# Tuning an antibody Fv against YtxJ

The target is YtxJ, a redox-active protein of the bacillithiol system from Bacteroidota.

Target sequence: MGWFSTNNKSSFNWLVIQDDLSYGEAIQKSYEEKVLIFKHSTRCSISSMALNRIESNEPAQIKACYYLDLIKYRSISNKIEVDFQVKHESPQVLVIENGKCIYHTSHNDISWSKIP

Starting Fv: VH: QVQLVQSGAEVKKPGSSVKVSCKASGGTSNDYFISWVRQAPGQGLEYLGEVDSYDGKINYNKKFKGRVTITADKSTSTAYMELSSLRSEDTAVYYCAREDLPENGSDNFPEYWGQGTMVTVSS VL: DVVMTQSPLSLPVTLGQPASISCRSSQSLFDRFDNGFLNWFQQRPGQSPRRLIYKVSIRDSGVPDRFSGSGSGTDFTLKISRVEAEDVGVYYCMQSKSTPFTFGQGTKLEIK

A model of the two together, with the target as the first chain:
């Protein structure tokens, strides 16, 4: 248990969205298997707690998990809102399948138990 | 270039409230944070909270919970900080600061500071 | 709250000589991707604060290259390679990883 240190040594494997190319790659991946996009706010403790909750379990349901720093990459966060017609929330998870958002949730509701 | 102009100095009695404005001019960013920082005479800096202009999300310093209200009016490029139930220890210079979010994933986060607003609370 | 501790609190320096300011955080300021959330501010006498460095080591626009930041984990350093008269003021570190964001106590730099 690392209660007194950051959990930066998680074995959870994030794919990073940091530009239009990597965002497009996440969407293309959704035509092969379900993908999860985690929109993380580096300025929000609720977002840090939600991120830790996702990282503390192996992603048995969805293997392609993408991380977006929504503060640094606001333009991509805005594009996600427009592309999927899902109101922006911080933090937010979207599940994409065949280029469509089939599920989204935010804040304290982010957990594997609620993700299809 | 962004310039932040704050409202003028205030002298207040204990138990009252003060509302400080912070108006931005210049700049083309539509996405930014406005934060509020205070400095008591001869002391260091203390963060009060911030507001995200995009979604209005506010992060408060819990030390001031219930006494600080932070708002922003994106249409007028003006942010506000209101501190209620004033005490003598609230005497300080209150600063607003703005951090613009980059376009196109740049690492450039320009930051700007207002001139400060002296708030004096005297009995 | 994350506690930020600066040393020294007073720093007399001879003009043209190097200066170094330490800042320590009560918890790591880095995320999983090694992004660091440590910032340095300068406040000249009678002026508003000015950010010099963010993300540990990135200088803001217009900040001279004699200023540099470094650090890892919980230990951070601001260095001035050659102190100029205009560098007189108080320097603050600030963590921006966890709300509320918190500042160190400040280091007053003076020319002796």
């Amino acid at each position: 248990m690392g209660w007194f240190s950051t959990n930066n040594k998680s074995s959870f494997n994030w794919l990073v969205i940091q530009d239009d190319l990597s965002y497009g790659e996440a969407i293309q991946k959704s035509y092969e298997e379900k993908v999860l996009i985690f929109k993380h706010s580096t300025r929000c403790s609720i977002s840090s707690m939600a991120l830790n909750r996702i990282e503390s379990n192996e992603p048995a349901q969805i293997k392609a998990c993408y991380y977006l720093d929504l503060i640094k990459y606001r333009s991509i966060s805005n594009k996600i809102e427009v592309d999927f017609q899902v109101k922006h929330e911080s933090p937010q998870v979207l599940v994409i399948e065949n280029g469509k958002c089939i599920y989204h949730t935010s804040h304290n509701d982010i957990s594997w138990s609620k993700i299809p | 270039q962004v310039q932040l102009v704050q409202s003028g100095a205030e002298v207040k009695k204990p138990g009252s409230s003060v509302k400080v404005s912070c108006k931005a001019s210049g700049g083309t960013s539509n996405d930014y944070f406005i934060s509020w920082v205070r400095q008591a005479p001869g002391q260091g800096l203390e963060y009060l909270g911030e507001v995200d202009s995009y979604d209005g999300k506010i992060n408060y310093n819990k030390k001031f919970k219930g006494r600080v209200t932070i708002t922003a009016d994106k249409s007028t490029s003006t942010a506000y900080m209101e501190l209620s139930s004033l005490r003598s220890e609230d005497t300080a210079v209150y600063y607003c600061a703005r951090e613009d979010l980059p376009e196109n994933g740049s690492d450039n986060f320009p930051e700007y500071w207002g001139q400060g607003t002296m708030v004096t609370v005297s009995s | 709250d994350v506690v930020m501790t600066q040393s020294p609190l007073s720093l007399p320096v001879t003009l043209g000589q190097p200066a170094s300011i330490s800042c320590r955080s009560s918890q790591s300021l880095f995320d999983r991707f090694d992004n660091g959330f440590l910032n340095w501010f300068q406040q000249r006498p009678g002026q508003s604060p000015r950010r010099l460095i963010y993300k540990v080591s990135i200088r803001d626009s217009g900040v001279p290259d004699r200023f540099s930041g470094s650090g890892s984990g919980t230990d951070f350093t601001l260095k001035i390679s050659r102190v100029e008269a205009e560098d007189v003021g108080v320097y603050y570190c600030m963590q921006s990883k966890s709300t509320p964001f918190t500042f160190g106590q400040g280091t007053k730099l003076e020319i002796k």

Numbering is sequential along each chain. Binder residues carry VH or VL, and unprefixed residues belong to YtxJ.

The site offers three basic side chains, R43, K72 and R74, together with hydrophobic I71. VH makes most of the starting contacts with these, while VL CDR-L1 covers F12, W14, V16 and Y67. All structures and effects on binding here are computed, not measured, and may be mistaken.

## Step 1: VL R32W + VL S96T

VL R32 in CDR-L1 lies against F12 and W14 and hydrogen-bonds to the F12 backbone. VL S96 in CDR-L3 grazes T42. The variant probably underperforms the starting design in silico and is dropped. Tryptophan rests on K9 and W14 but loses the backbone bond, a possible cost. Threonine still only grazes T42.

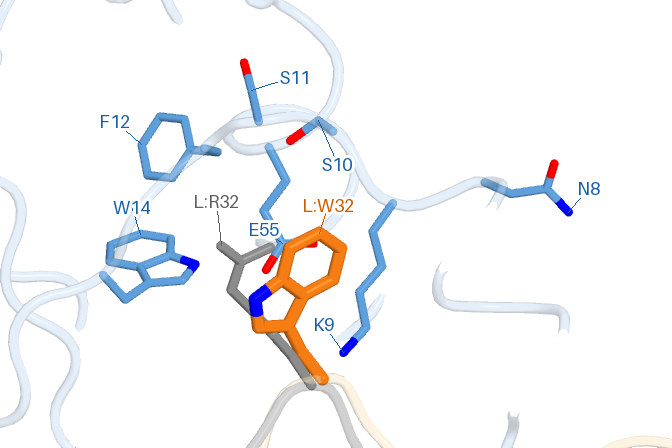
VL R32W near K9, F12 and W14, with the old side chain gray, the new one orange and target residues blue. These views use one predicted model apiece and draw its polar contacts as dashes; the text counts only contacts that most of the models share.

## Step 2: VH D31R + VH D107E

VH D31 in CDR-H1 contacts R74, and VH D107 in CDR-H3 forms a salt bridge with K72. This pair underperforms the start by a wide margin, yielding no reliable pose. An arginine facing R74 may be repelled, though the longer acid could also contribute.

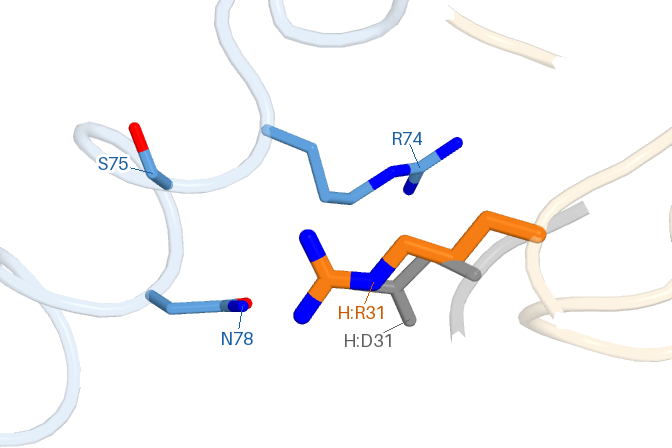
VH D31R beside R74, S75 and N78.

## Step 3: VL D31N + VL R32W

VL D31 brushes Y67, while VL R32 holds F12 and W14. In silico, the result falls far below the start and cannot be placed confidently. VL R32W kept a pose in step 1, so losing the neighbouring acid may add to the damage.

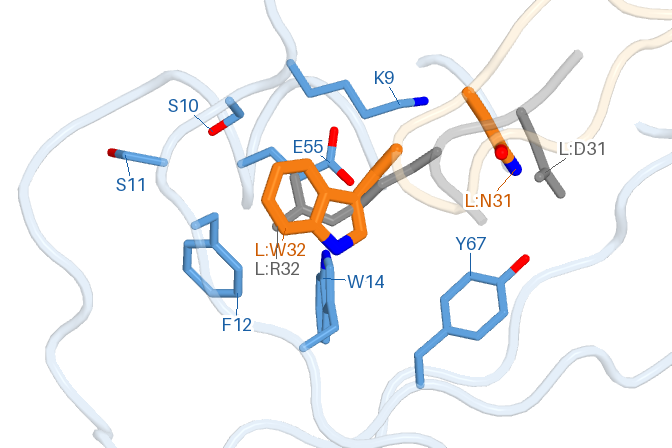
VL D31N + VL R32W around F12, W14 and Y67.

## Step 4: VH F33T + VH E111D

VH F33 in CDR-H1 sits against R43 and I71, whereas VH E111 in CDR-H3 has no lasting contact. The variant underperforms heavily, so the start stays. No dependable pose emerges; threonine may be too small and polar to replace the ring.

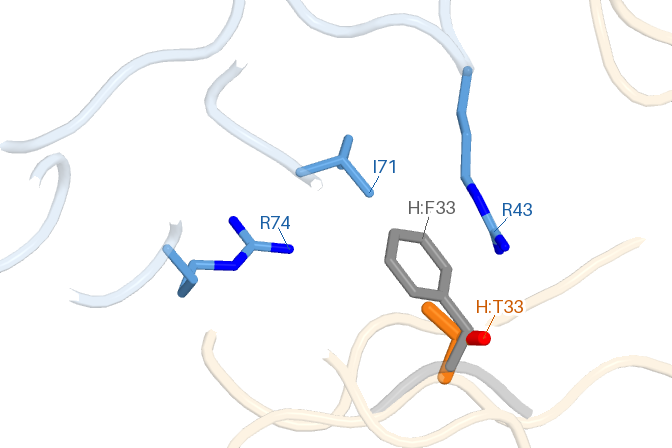
VH F33T overlaid on the earlier pose, with R43, I71 and R74.

## Step 5: VH F33I + VL N35R

VH F33, against R43 and I71, changes alongside VL N35, a CDR-L1 residue without a steady partner. The pair outperforms the start in silico and becomes the best design so far.

The pose shifts. VL R35 forms a salt bridge with D69 and a hydrogen bond with Y67, VH I33 keeps the R43 contact, and VH Y54 gains a hydrogen bond to S77. Arginine's reach and charge plausibly suit D69, but neither mutation is tested alone.

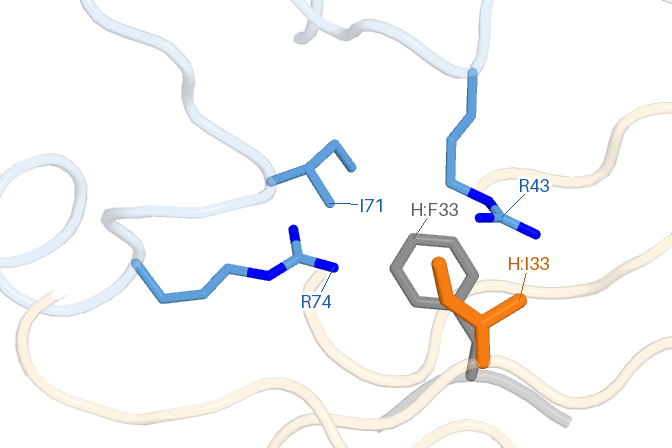
VH F33I next to R43, I71 and R74.

## Step 6: VH L101F + VL F101Y

VH L101 in CDR-H3 touches I71 and R74, and VL F101 in CDR-L3 leans on R43. Enlarging both underperforms the step 5 design. VH F101 retains only I71, and VL Y101 merely skims T42 and R43, suggesting that the added bulk fits poorly.

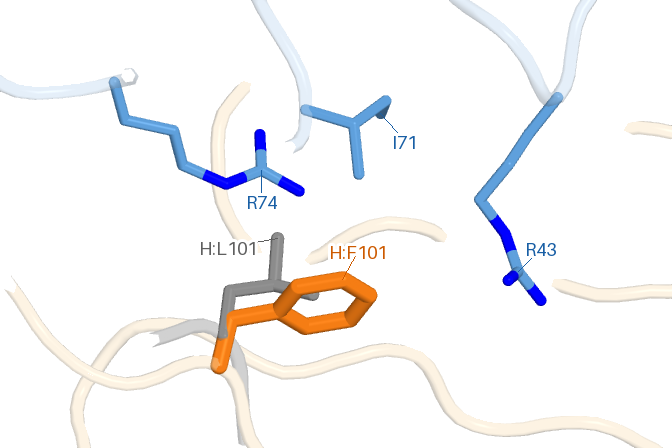
VH L101F among R43, I71 and R74.

## Step 7: VH P102G + VL R32Y

VH P102 in CDR-H3 has no stable contact. In the current pose, VL R32 touches L51, hydrogen-bonds to N52 and pairs with E55. The variant underperforms in silico and is set aside. Tyrosine contacts K9, W14 and the F12 backbone instead, while glycine brushes K72. The lost salt bridge or a floppier CDR-H3 could be responsible.

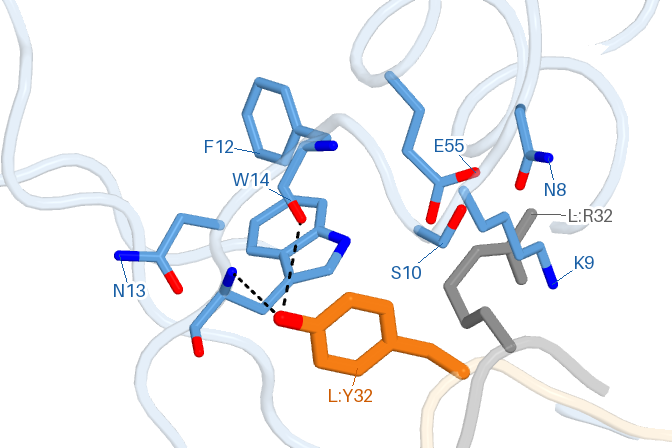
VL R32Y with K9, F12, W14 and E55.

## Step 8: VH S35Y + VL K55D

VH S35 in CDR-H1 lightly touches R43, and VL K55 in CDR-L2 sits near the like-charged K72. Compared with the best design so far, this one underperforms. Neither new residue finds a steady partner, and VL R35 loses its Y67 hydrogen bond. Any relief of repulsion seems to be outweighed.

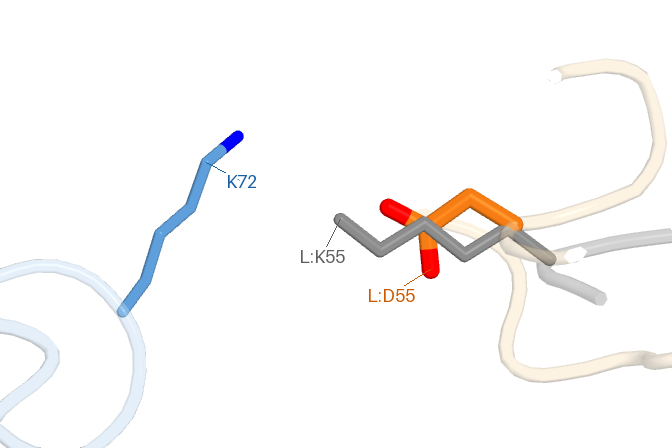
VL K55D and K72.

## Step 9: VH D55T + VL F101E

VH D55 in CDR-H2 hydrogen-bonds to H88, and VL F101 flanks R43. The combination underperforms sharply in silico, leaving the pose uncertain. Glutamate could in principle pair with R43, but giving up the aromatic surface, the H88 partner or both may cost more.

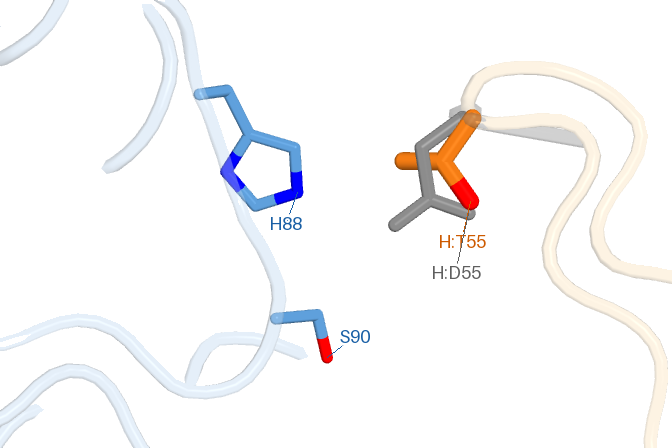
VH D55T overlaid on the earlier pose, near H88 and S90.

## Step 10: VH E50W + VL R35V

VH E50 in CDR-H2 pairs with R43, while VL R35 engages D69 and Y67. The variant greatly underperforms and has no trustworthy pose. The likely cause is that neither uncharged replacement can sustain its salt bridge.

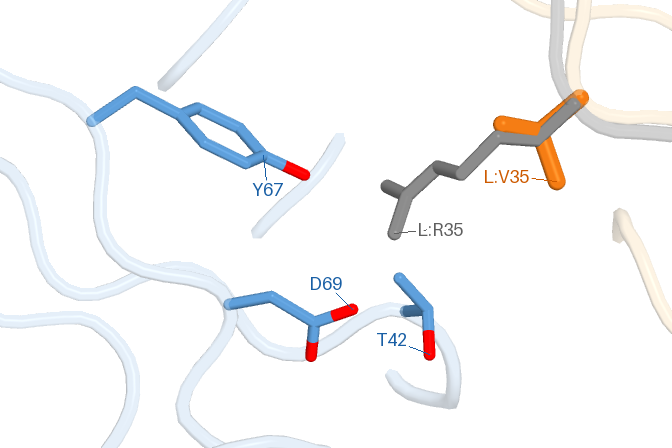
VL R35V overlaid on the earlier pose, with T42, Y67 and D69.

## Step 11: VH S35D + VH N59W

VH S35 grazes R43, whose backbone hydrogen-bonds with VH N59 in CDR-H2. In silico, this design trails the best design so far by a large margin. Aspartate finds no stable partner, and tryptophan lies on R43 and I71 without the backbone bond. The pose moves, perhaps to accommodate the ring: VH I33 loses R43, and VH Y54 loses its S77 bond and N78 packing.

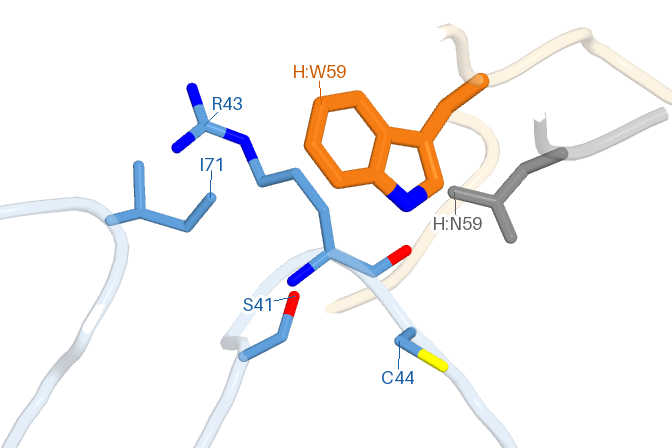
VH N59W beside R43, C44 and I71.

## Step 12: VH D55L + VH S106D

VH D55 bonds to H88, and VH S106 in CDR-H3 just reaches K72. The pair underperforms, leaving the step 5 design in place. VH D106 gains a salt bridge with K72, but leucine touches H88 without a hydrogen bond. VH D52 also loses its R74 salt bridge and VH Y54 its S77 bond, so disruption of CDR-H2 may outweigh the gain.

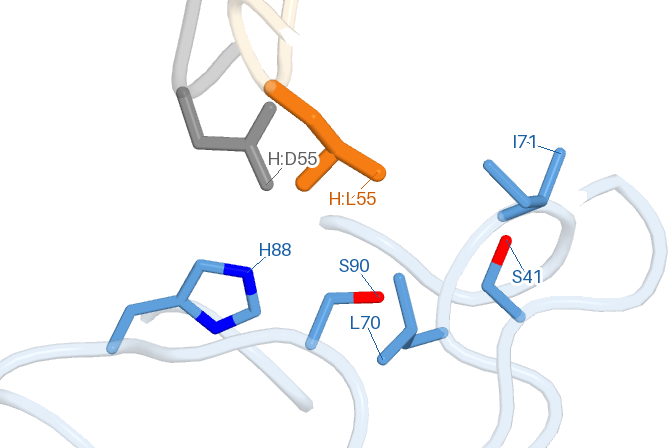
VH D55L near I71, H88 and S90.

## Step 13: VH K57Q + VL T99N

VH K57 in CDR-H2 hydrogen-bonds to the S90 backbone, and VL T99 in CDR-L3 skims R43 and S45. Together the mutations outperform the best design so far in silico, and both carry forward. Glutamine keeps the S90 bond and adds packing against C44, while asparagine's contacts remain light. Removing a positive charge near a basic site may also help, though the two mutations' effects cannot be separated.

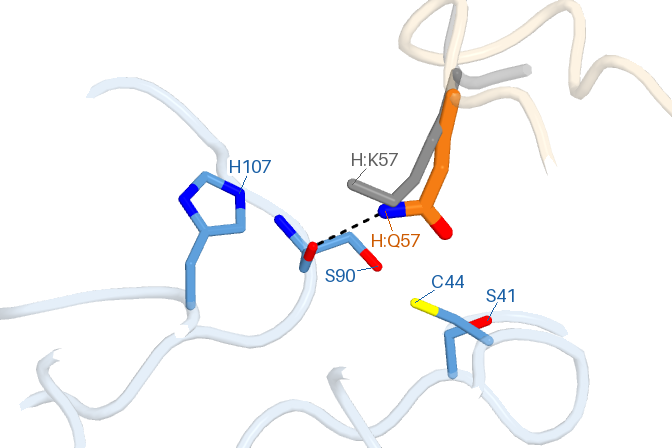
VH K57Q with S41, C44 and S90.

## Step 14: VH L101F + VL R35E

VH L101 rests on I71, and VL R35 holds Y67 and D69. The result underperforms the step 13 design and is discarded. Phenylalanine preserves the I71 contact, but glutamate loses both partners, consistent with repulsion by D69.

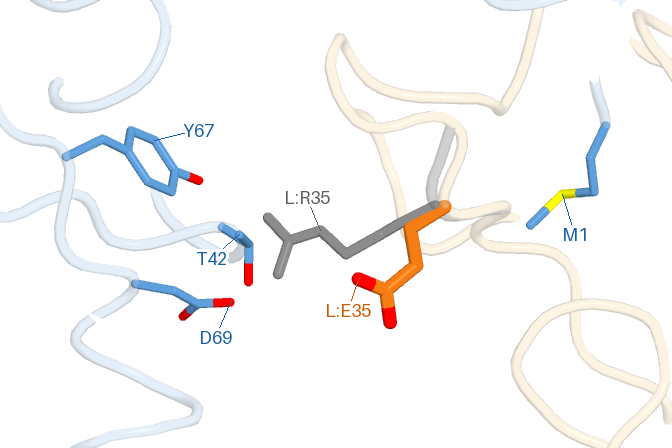
VL R35E near T42, Y67 and D69.

## Step 15: VH D52L + VH E103D

VH D52 in CDR-H2 forms a salt bridge with R74, while VH E103 in CDR-H3 lacks a steady contact. In silico, the variant outperforms the best design so far and replaces it.

Leucine settles against I71, VH D103 brushes R74, and the backbones of VH L101 and VH P102 now hydrogen-bond to R74. Hydrophobic packing and new partners for R74 appear to more than repay the lost salt bridge, though either mutation could drive the gain.

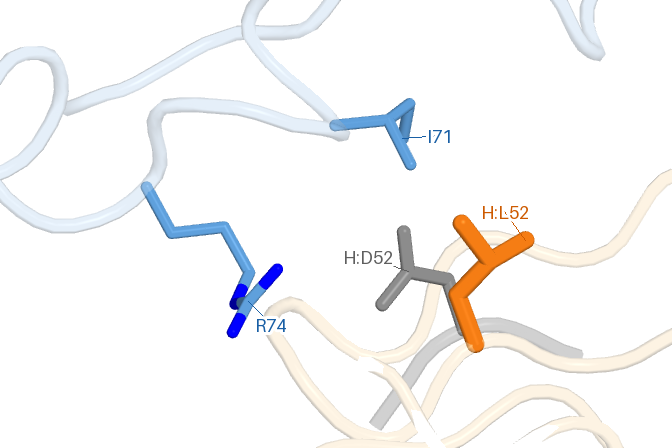
VH D52L with I71 and R74.

## Step 16: VH N104E + VL D34G

VH N104 in CDR-H3 hydrogen-bonds to S75, and VL D34 in CDR-L1 has no persistent contact. The variant roughly matches the step 15 design in silico and is not adopted. Glutamate keeps the S75 bond, touches Y73 and bonds to the R74 and S75 backbones, while glycine stays unengaged. VH D107 loses its K72 salt bridge, which may cancel these gains.

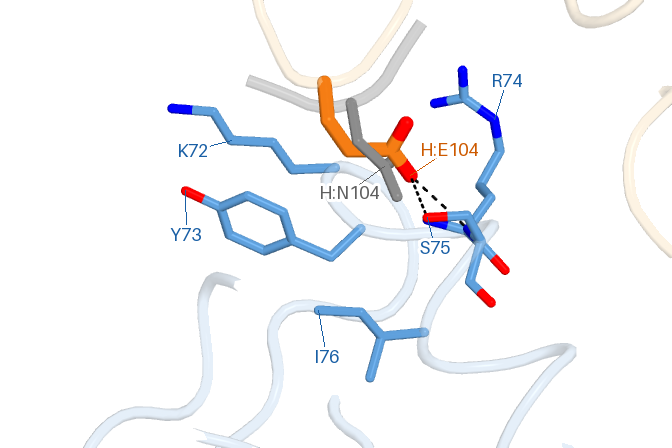
VH N104E alongside K72, Y73, R74 and S75.

## The final design

The overall best comes from step 15 and carries VH F33I + VH D52L + VH K57Q + VH E103D + VL N35R + VL T99N. It far outperforms the start in silico, with a confidently predicted interface.

Final Fv: VH: QVQLVQSGAEVKKPGSSVKVSCKASGGTSNDYIISWVRQAPGQGLEYLGEVLSYDGQINYNKKFKGRVTITADKSTSTAYMELSSLRSEDTAVYYCAREDLPDNGSDNFPEYWGQGTMVTVSS VL: DVVMTQSPLSLPVTLGQPASISCRSSQSLFDRFDRGFLNWFQQRPGQSPRRLIYKVSIRDSGVPDRFSGSGSGTDFTLKISRVEAEDVGVYYCMQSKSNPFTFGQGTKLEIK

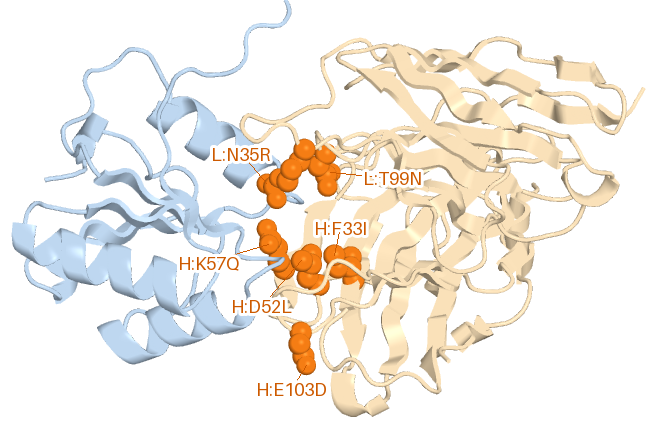
The final complex, with YtxJ pale blue, the Fv pale orange and side chains that differ from the start as orange spheres.

## What YtxJ wants from a binder

The predictions favor surrounding R43 with acids at VH 50 and VH 99, hydrophobic side chains at VH 33 and VL 101, and asparagines at VH 59 and VL 99 that bond to its backbone. R74 is served by VH D31, VH Y54 and the CDR-H3 backbone, which lets a leucine at VH 52 cover I71. K72 pairs with an aspartate at VH 107.

Around this core, the favored designs place arginines at VL 35 and VL 32 opposite D69 and E55, and an aromatic at VL 33 on W14, V16 and Y67. VH Y54, VH D55 and VH Q57 supply hydrogen bonds along S77, N78, H88 and S90.

Because the mutations come in pairs, lessons about single positions remain inferences. The predictions disfavor adding bulk around R43, making its hydrophobic neighbours polar, placing a positive charge at VH 31, and replacing VH D55 or either of those VL arginines. They give little reward to new contacts that arrive at the expense of the surrounding network.